The target is an immunoglobulin domain-containing protein from Butyricimonas.

Target sequence: MKKKILFVLVLFFMLAGFDGESRIVEHNGVNLQERFSVDYEAPEIVEKPKVRVSESGNLITMEVRFKGNPAPSVTWYHNLREIIDNAGDRYTIRVFADDYGTITTVLEIENPGLEDDGFYKIRLKNKAGETTATIRLAFGEEV

Starting nanobody, numbered sequentially along its chain: EVQLVESGGGLVQAGGSLRLSCVASGIDISEDMMAWYRQPPGNERDWVATIIEDETSYADSVKGRFTVSRDNAKNTLYLQMNSLEPEDTATYYCWDDLHEIWGQGTLVTVSS

All structures and binding effects here come from computation rather than measurement.

## Step 1: Position 33

What does M to E at position 33, in the binder's CDR1, do? It is predicted to weaken binding. Methionine rests against the target's L80, F119 and T134, while glutamate yields no reliable pose. A charge probably suits this largely nonpolar patch poorly, and M33 stays.

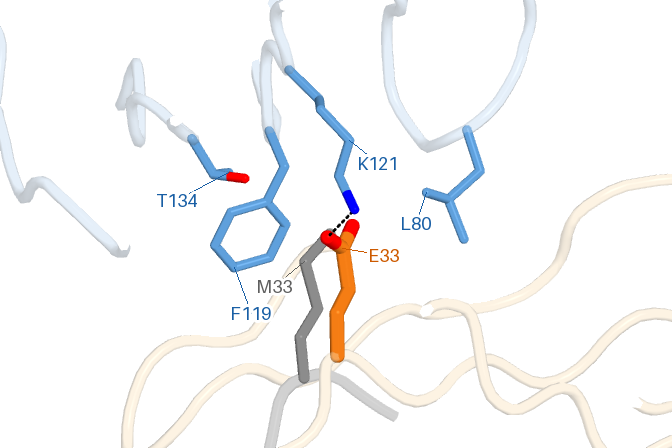
M to E at position 33 near target L80, F119, K121 and T134, with the old side chain gray, the new one orange and target residues blue. Here and below, any dashes link polar atoms that lie close in one sampled model; only those that persist from model to model count as bonds in the text.

## Step 2: Position 97

How does D to T at position 97, in CDR3, fare? It ranks lower. Aspartate forms a salt bridge with the target's K121, which neutral threonine cannot do, and the variant's placement is uncertain. D97 stays.

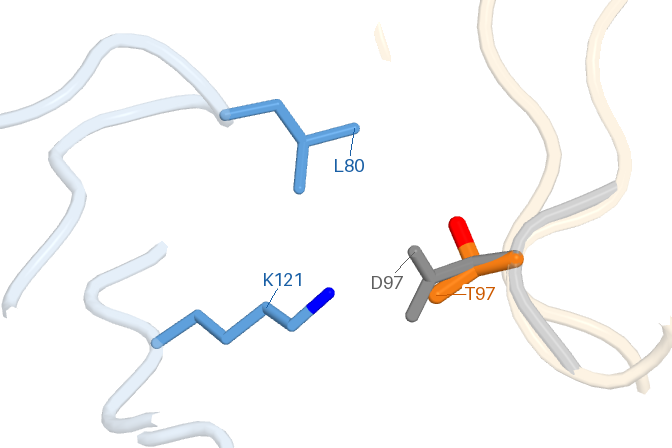
D to T at position 97, overlaid on the earlier pose beside target L80 and K121.

## Step 3: Positions 55, 59 and 98

What follows from E to Y at position 55 and A to K at position 59, both in CDR2, with L to D at position 98 in CDR3? The trio is predicted to strengthen binding and becomes the working design.

The pose shifts. E55 had a salt bridge with the target's R136, whereas Y55 lies against target N79, G118 and F119 and hydrogen-bonds to N79 and the D117 backbone. The binder's Y37 and T50 also gain hydrogen bonds to the target backbone. K59 sits near the target's like-charged R81, and D98 has no lasting contact. The new polar network may explain the gain, but no swap is isolated.

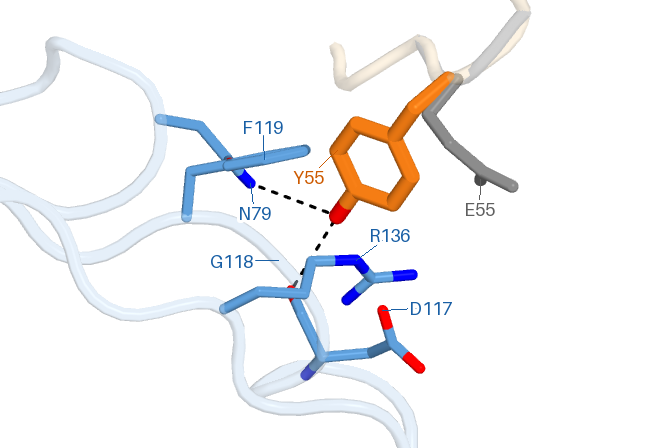
E to Y at position 55, with the old binder overlaid on the new pose, near target N79, D117, G118, F119 and R136.

## Step 4: Positions 53 and 57

What about E to Y at position 53 with S to V at position 57, both in CDR2? The pair ranks far worse and is dropped. E53 has no stable target contact, but S57 hydrogen-bonds to the target's N79, which valine's side chain cannot do. No dependable pose emerges.

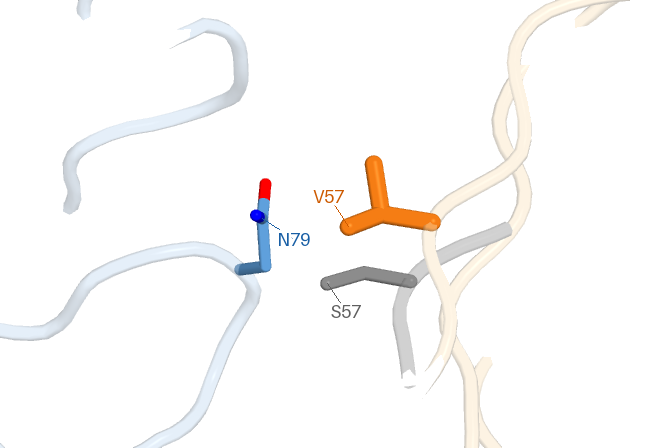
S to V at position 57 beside target N79.

## Step 5: Position 57

How does S to V at position 57 do alone? It is expected to hurt greatly, so serine stays. The binder again lacks a clear placement, showing that this swap suffices for the setback. In this pose, the serine's bond to target N79 appears important.

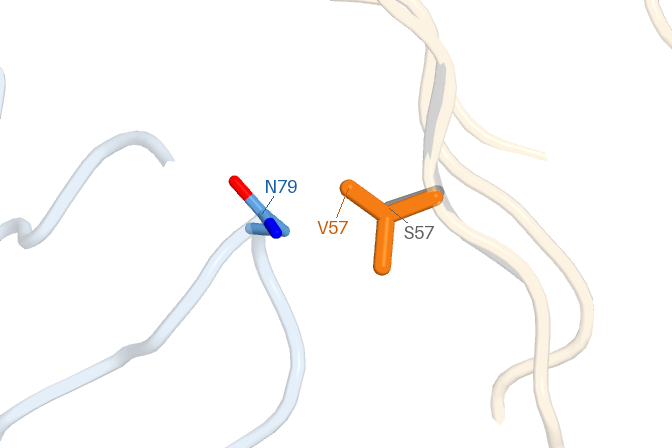
S to V at position 57, overlaid on the earlier pose beside target N79.

## Step 6: Position 57

And S to N at position 57? It is predicted to be strongly deleterious and is dropped. Asparagine can hydrogen-bond, yet it gives no trustworthy pose. The spot beside target N79 seems to need serine's small size or geometry as well as its polarity.

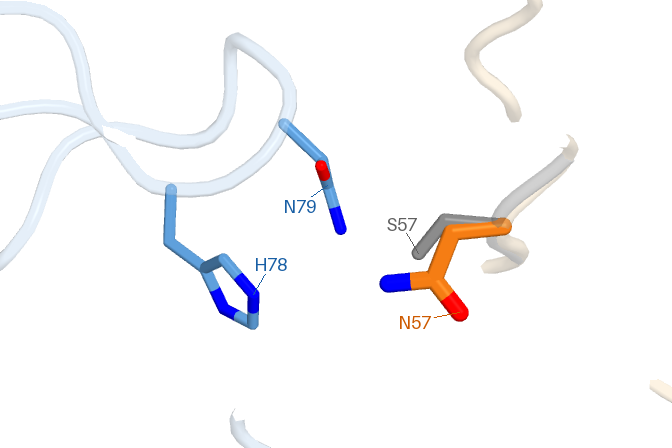
S to N at position 57, overlaid on the earlier pose near target H78 and N79.

## Step 7: Positions 52, 55 and 100

What comes of I to Y at position 52 and Y to E at position 55 in CDR2, plus E to D at position 100 in CDR3? The set ranks lower and is not kept.

The pose moves. Y52 reaches the target's L11 and T134 as well as F119, which isoleucine already touched. E55 regains its salt bridge with target R136, and D100 avoids the nearby charge of target E130. However, the binder's residues 50, 55 and 57 stop pressing against target N79. That loss may outweigh the gains, though the swaps cannot be judged separately.

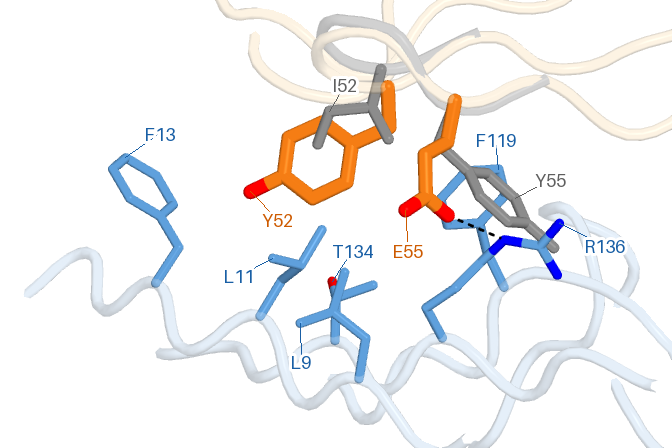
Y to E at position 55 and I to Y at position 52, with the old binder overlaid on the new pose, near target L9, L11, F13, F119, T134 and R136.

## Step 8: Positions 55, 57 and 97

How do Y to Q at position 55, S to T at position 57 and D to N at position 97 fare together? They are predicted to weaken binding sharply and are discarded. The swaps alter two hydrogen-bond partners of target N79 and remove the charge facing target K121. With the pose unresolved, any of them could contribute.

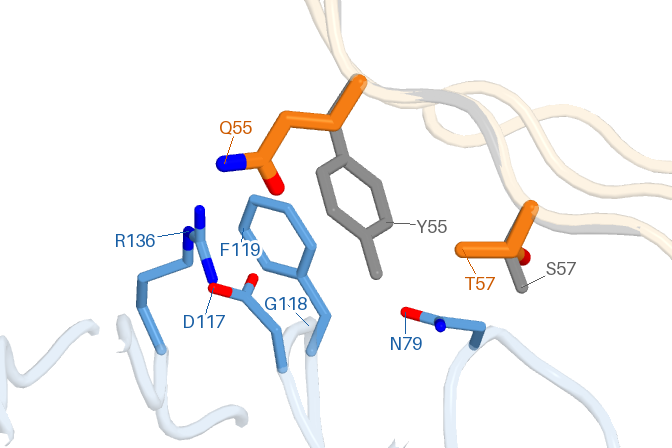
Y to Q at position 55 and S to T at position 57, overlaid on the earlier pose near target N79, D117, G118, F119 and R136.

## Step 9: Positions 50 and 55

What happens with T to L at position 50 and Y to Q at position 55, both in CDR2? The pair ranks higher and becomes the working design.

Leucine gives up threonine's hydrogen bond to the target's N79 backbone, but adds F119 to its contacts with N79 and L80. As the pose shifts, Q55 leaves the N79 region to lie along target F7, L9, L11, F119 and R136. The binder's framework D46 gains a salt bridge with target R81, while S57 moves off N79. Better coverage of nonpolar surface is a plausible cause, with the credit shared.

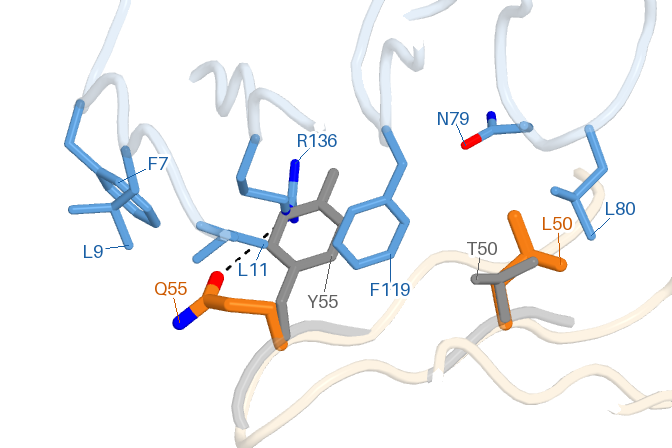
Y to Q at position 55 and T to L at position 50, with the old binder overlaid on the new pose, near target F7, L9, L11, N79, L80, F119 and R136.

## Step 10: Position 97

What does D to H at position 97 do? It ranks far lower, and aspartate stays. D97 touches target L80 and pairs with K121. Histidine is bulkier and lacks the negative charge, which may be why no convincing pose is found.

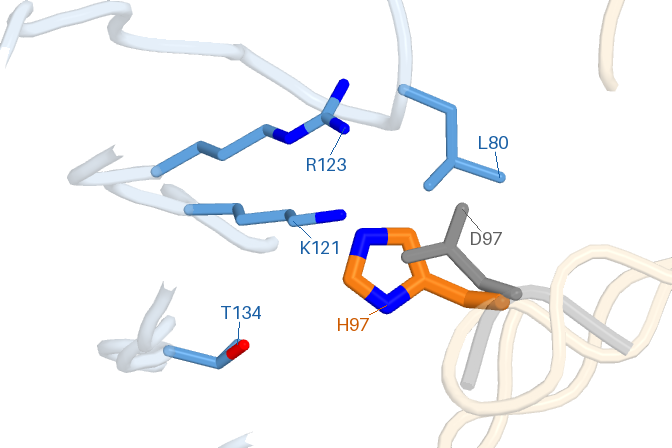
D to H at position 97 near target L80, K121, R123 and T134.

## Step 11: Position 57

How does S to V at position 57 fare in the present working design? It is predicted to be beneficial and is carried forward.

Serine now touches only the target's F119, so there is no bond to N79 to lose. Valine covers target G118, F119 and R136, and the binder's M33 and I52 gain contact with T134, although T56 loses a backbone hydrogen bond to R136. The contrast with step 5 suggests that the shifted pose has turned a polar site into one that rewards nonpolar bulk.

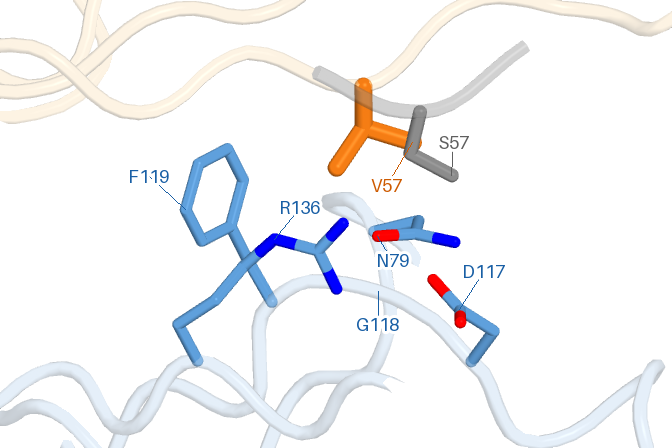
S to V at position 57 near target N79, D117, G118, F119 and R136.

## Step 12: Position 31

What about E to G at position 31, in CDR1? It is predicted to be neutral, and E31 stays. Neither residue holds on to the target. The binder's M33 loses contact with target K121 and T134, and D98 loses a salt bridge with K121, at little apparent cost.

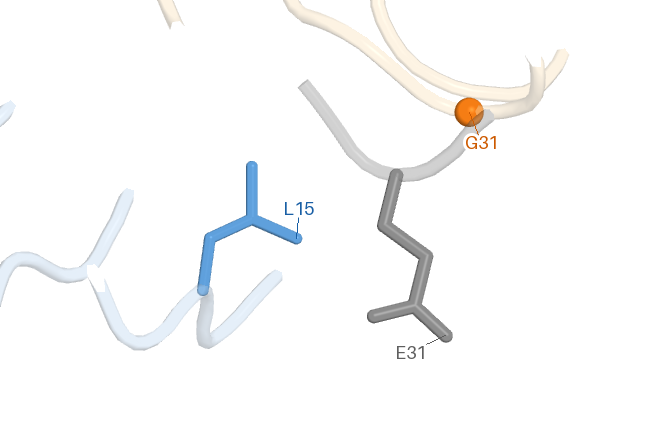
E to G at position 31, shown with target L15.

## Step 13: Positions 50, 52 and 55

What follows from L to T at position 50, I to L at position 52 and Q to F at position 55? Together they are expected to hurt badly and are set aside. All three original residues lie against the target's F119, and the variant has no credible pose. Reshaping so much of that cluster may spoil its fit, but no single swap can be blamed.

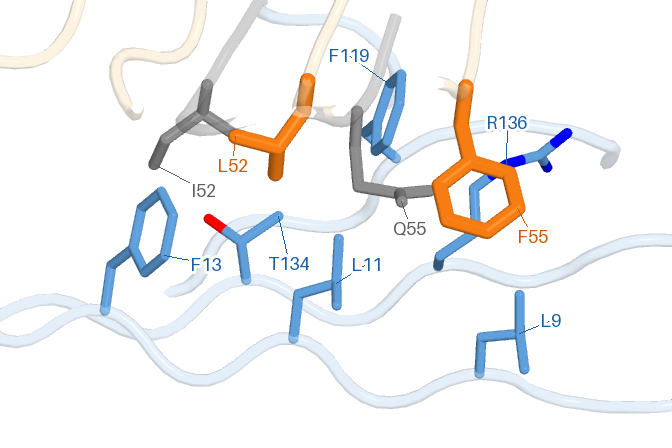
Q to F at position 55 and I to L at position 52 near target L9, L11, F13, F119, T134 and R136.

## Step 14: Position 97

How does D to F at position 97 fare? It ranks much worse and is dropped. Phenylalanine touches target Y77, L80, K121 and R123 and keeps a backbone hydrogen bond to R123. It forfeits aspartate's salt bridges with K121 and R123, however, and the binder's W47 loses its bond to the target's N79 backbone. Every replacement tried here removes the negative charge, which seems to matter more than added surface.

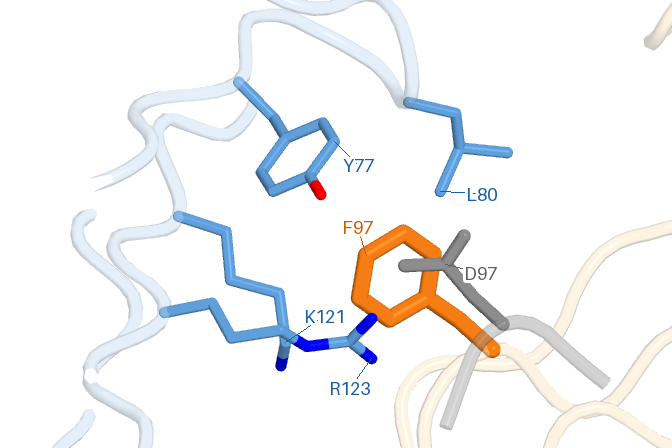
D to F at position 97 near target Y77, L80, K121 and R123.

## Step 15: Position 98

And D to L at position 98, next door? It ranks about the same, so D98 remains. A salt bridge with target K121 and a hydrogen bond to T132 give way to a nonpolar contact with L15. This aspartate appears dispensable, perhaps because D97 already pairs with K121.

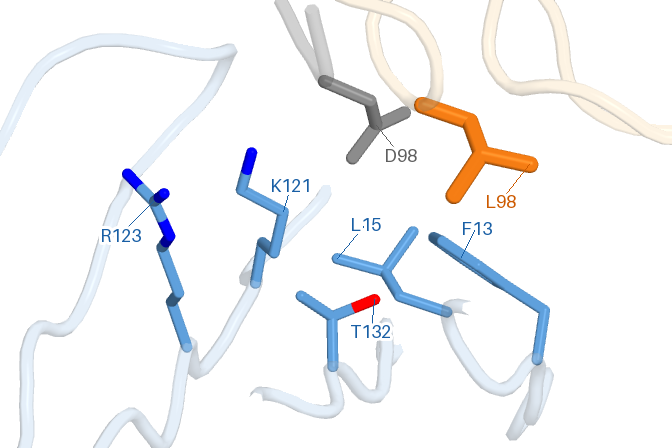
D to L at position 98 near target F13, L15, K121, R123 and T132.

## Step 16: Position 50

What does L to M at position 50 do? It is expected to make little difference, and leucine stays. Both side chains meet target N79, L80 and F119, consistent with their similar size and nonpolar character.

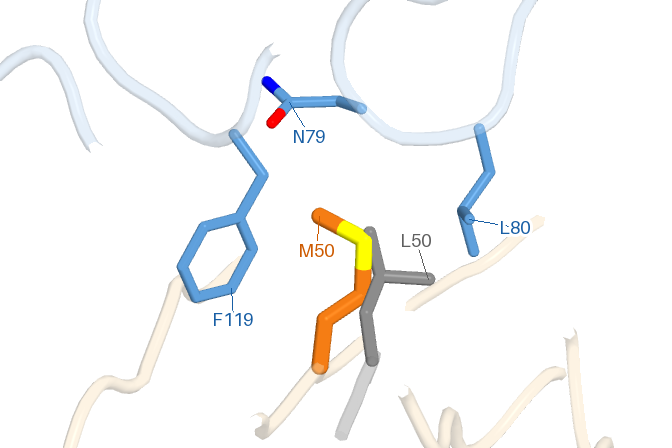
L to M at position 50 near target N79, L80 and F119.

## Step 17: Position 57

What comes of V to A at position 57? It is predicted to weaken binding, and valine stays. Alanine keeps target F119 but no longer reaches G118 or R136. The binder's T56 recovers its backbone bond to R136, while W47 loses its bond to target N79. Like serine, alanine is probably too small to fill the site in this pose.

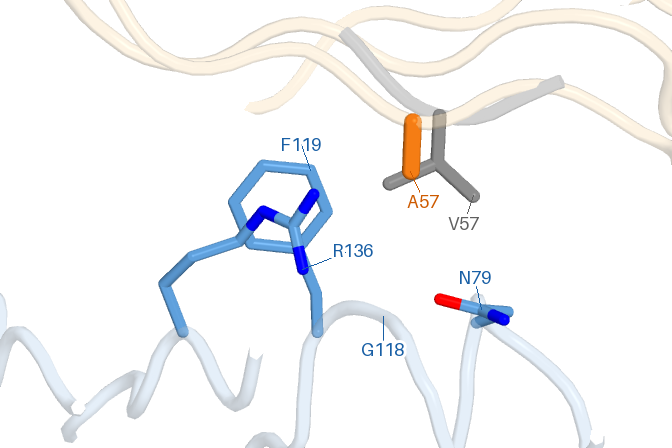
V to A at position 57 near target N79, G118, F119 and R136.

## Step 18: Position 52

How does I to L at position 52 do alone? It ranks better and is kept. Leucine retains target F119 and T134 and trades F13 for L11, while the binder's Q55 gains a hydrogen bond to target R136. M33 loses contact with target K121 and T134, and D98 loses its salt bridge. Leucine's different branching may fit better, which suggests that the setback in step 13 involved the other swaps.

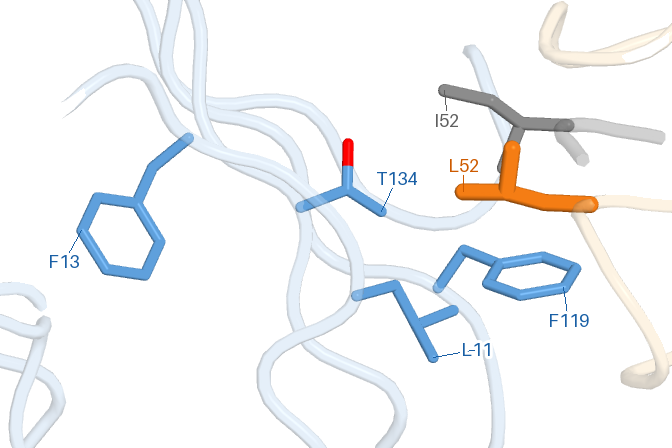
I to L at position 52 near target L11, F13, F119 and T134.

## What this target wants

The design from step 18 is the best overall and ranks far above the start, with a confidently modelled interface. It carries L50, L52, Q55, V57, K59 and D98 as its changes.

Final sequence: EVQLVESGGGLVQAGGSLRLSCVASGIDISEDMMAWYRQPPGNERDWVALILEDQTVYKDSVKGRFTVSRDNAKNTLYLQMNSLEPEDTATYYCWDDDHEIWGQGTLVTVSS

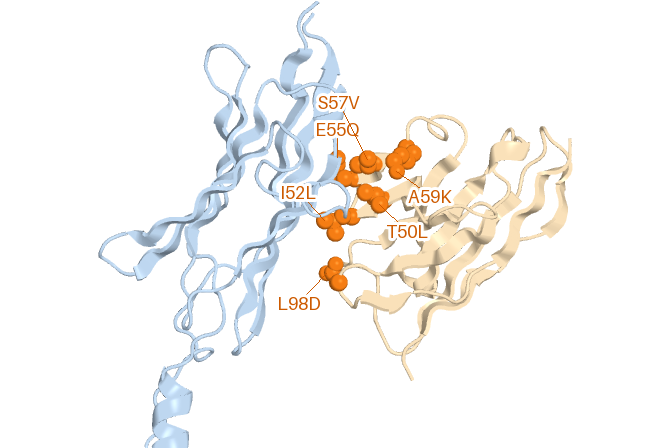
The final complex, with the target pale blue, the binder pale orange and side chains that differ from the start as orange spheres.

The predictions favor a mostly nonpolar cluster around the target's F119: methionine at binder position 33, leucine or methionine at 50, leucine at 52 and valine at 57. Q55 extends it across target F7, L9 and L11 and hydrogen-bonds to R136. Framework Y37 and W47 meet target L80 and N79.

Beside this cluster, they favor a negative charge at position 97, facing the target's K121. The binder's D46 and E100 also pair with target R81 and R123, though their contributions were not isolated. Positions 31 and 98 tolerated the swaps tried, and K59 has no demonstrated benefit of its own.

The predictions disfavor glutamate at 33, losing the aspartate at 97 and shrinking V57. The preference at 57 depends on the pose: serine is favored when it bonds to target N79, and valine when it faces F119 and R136.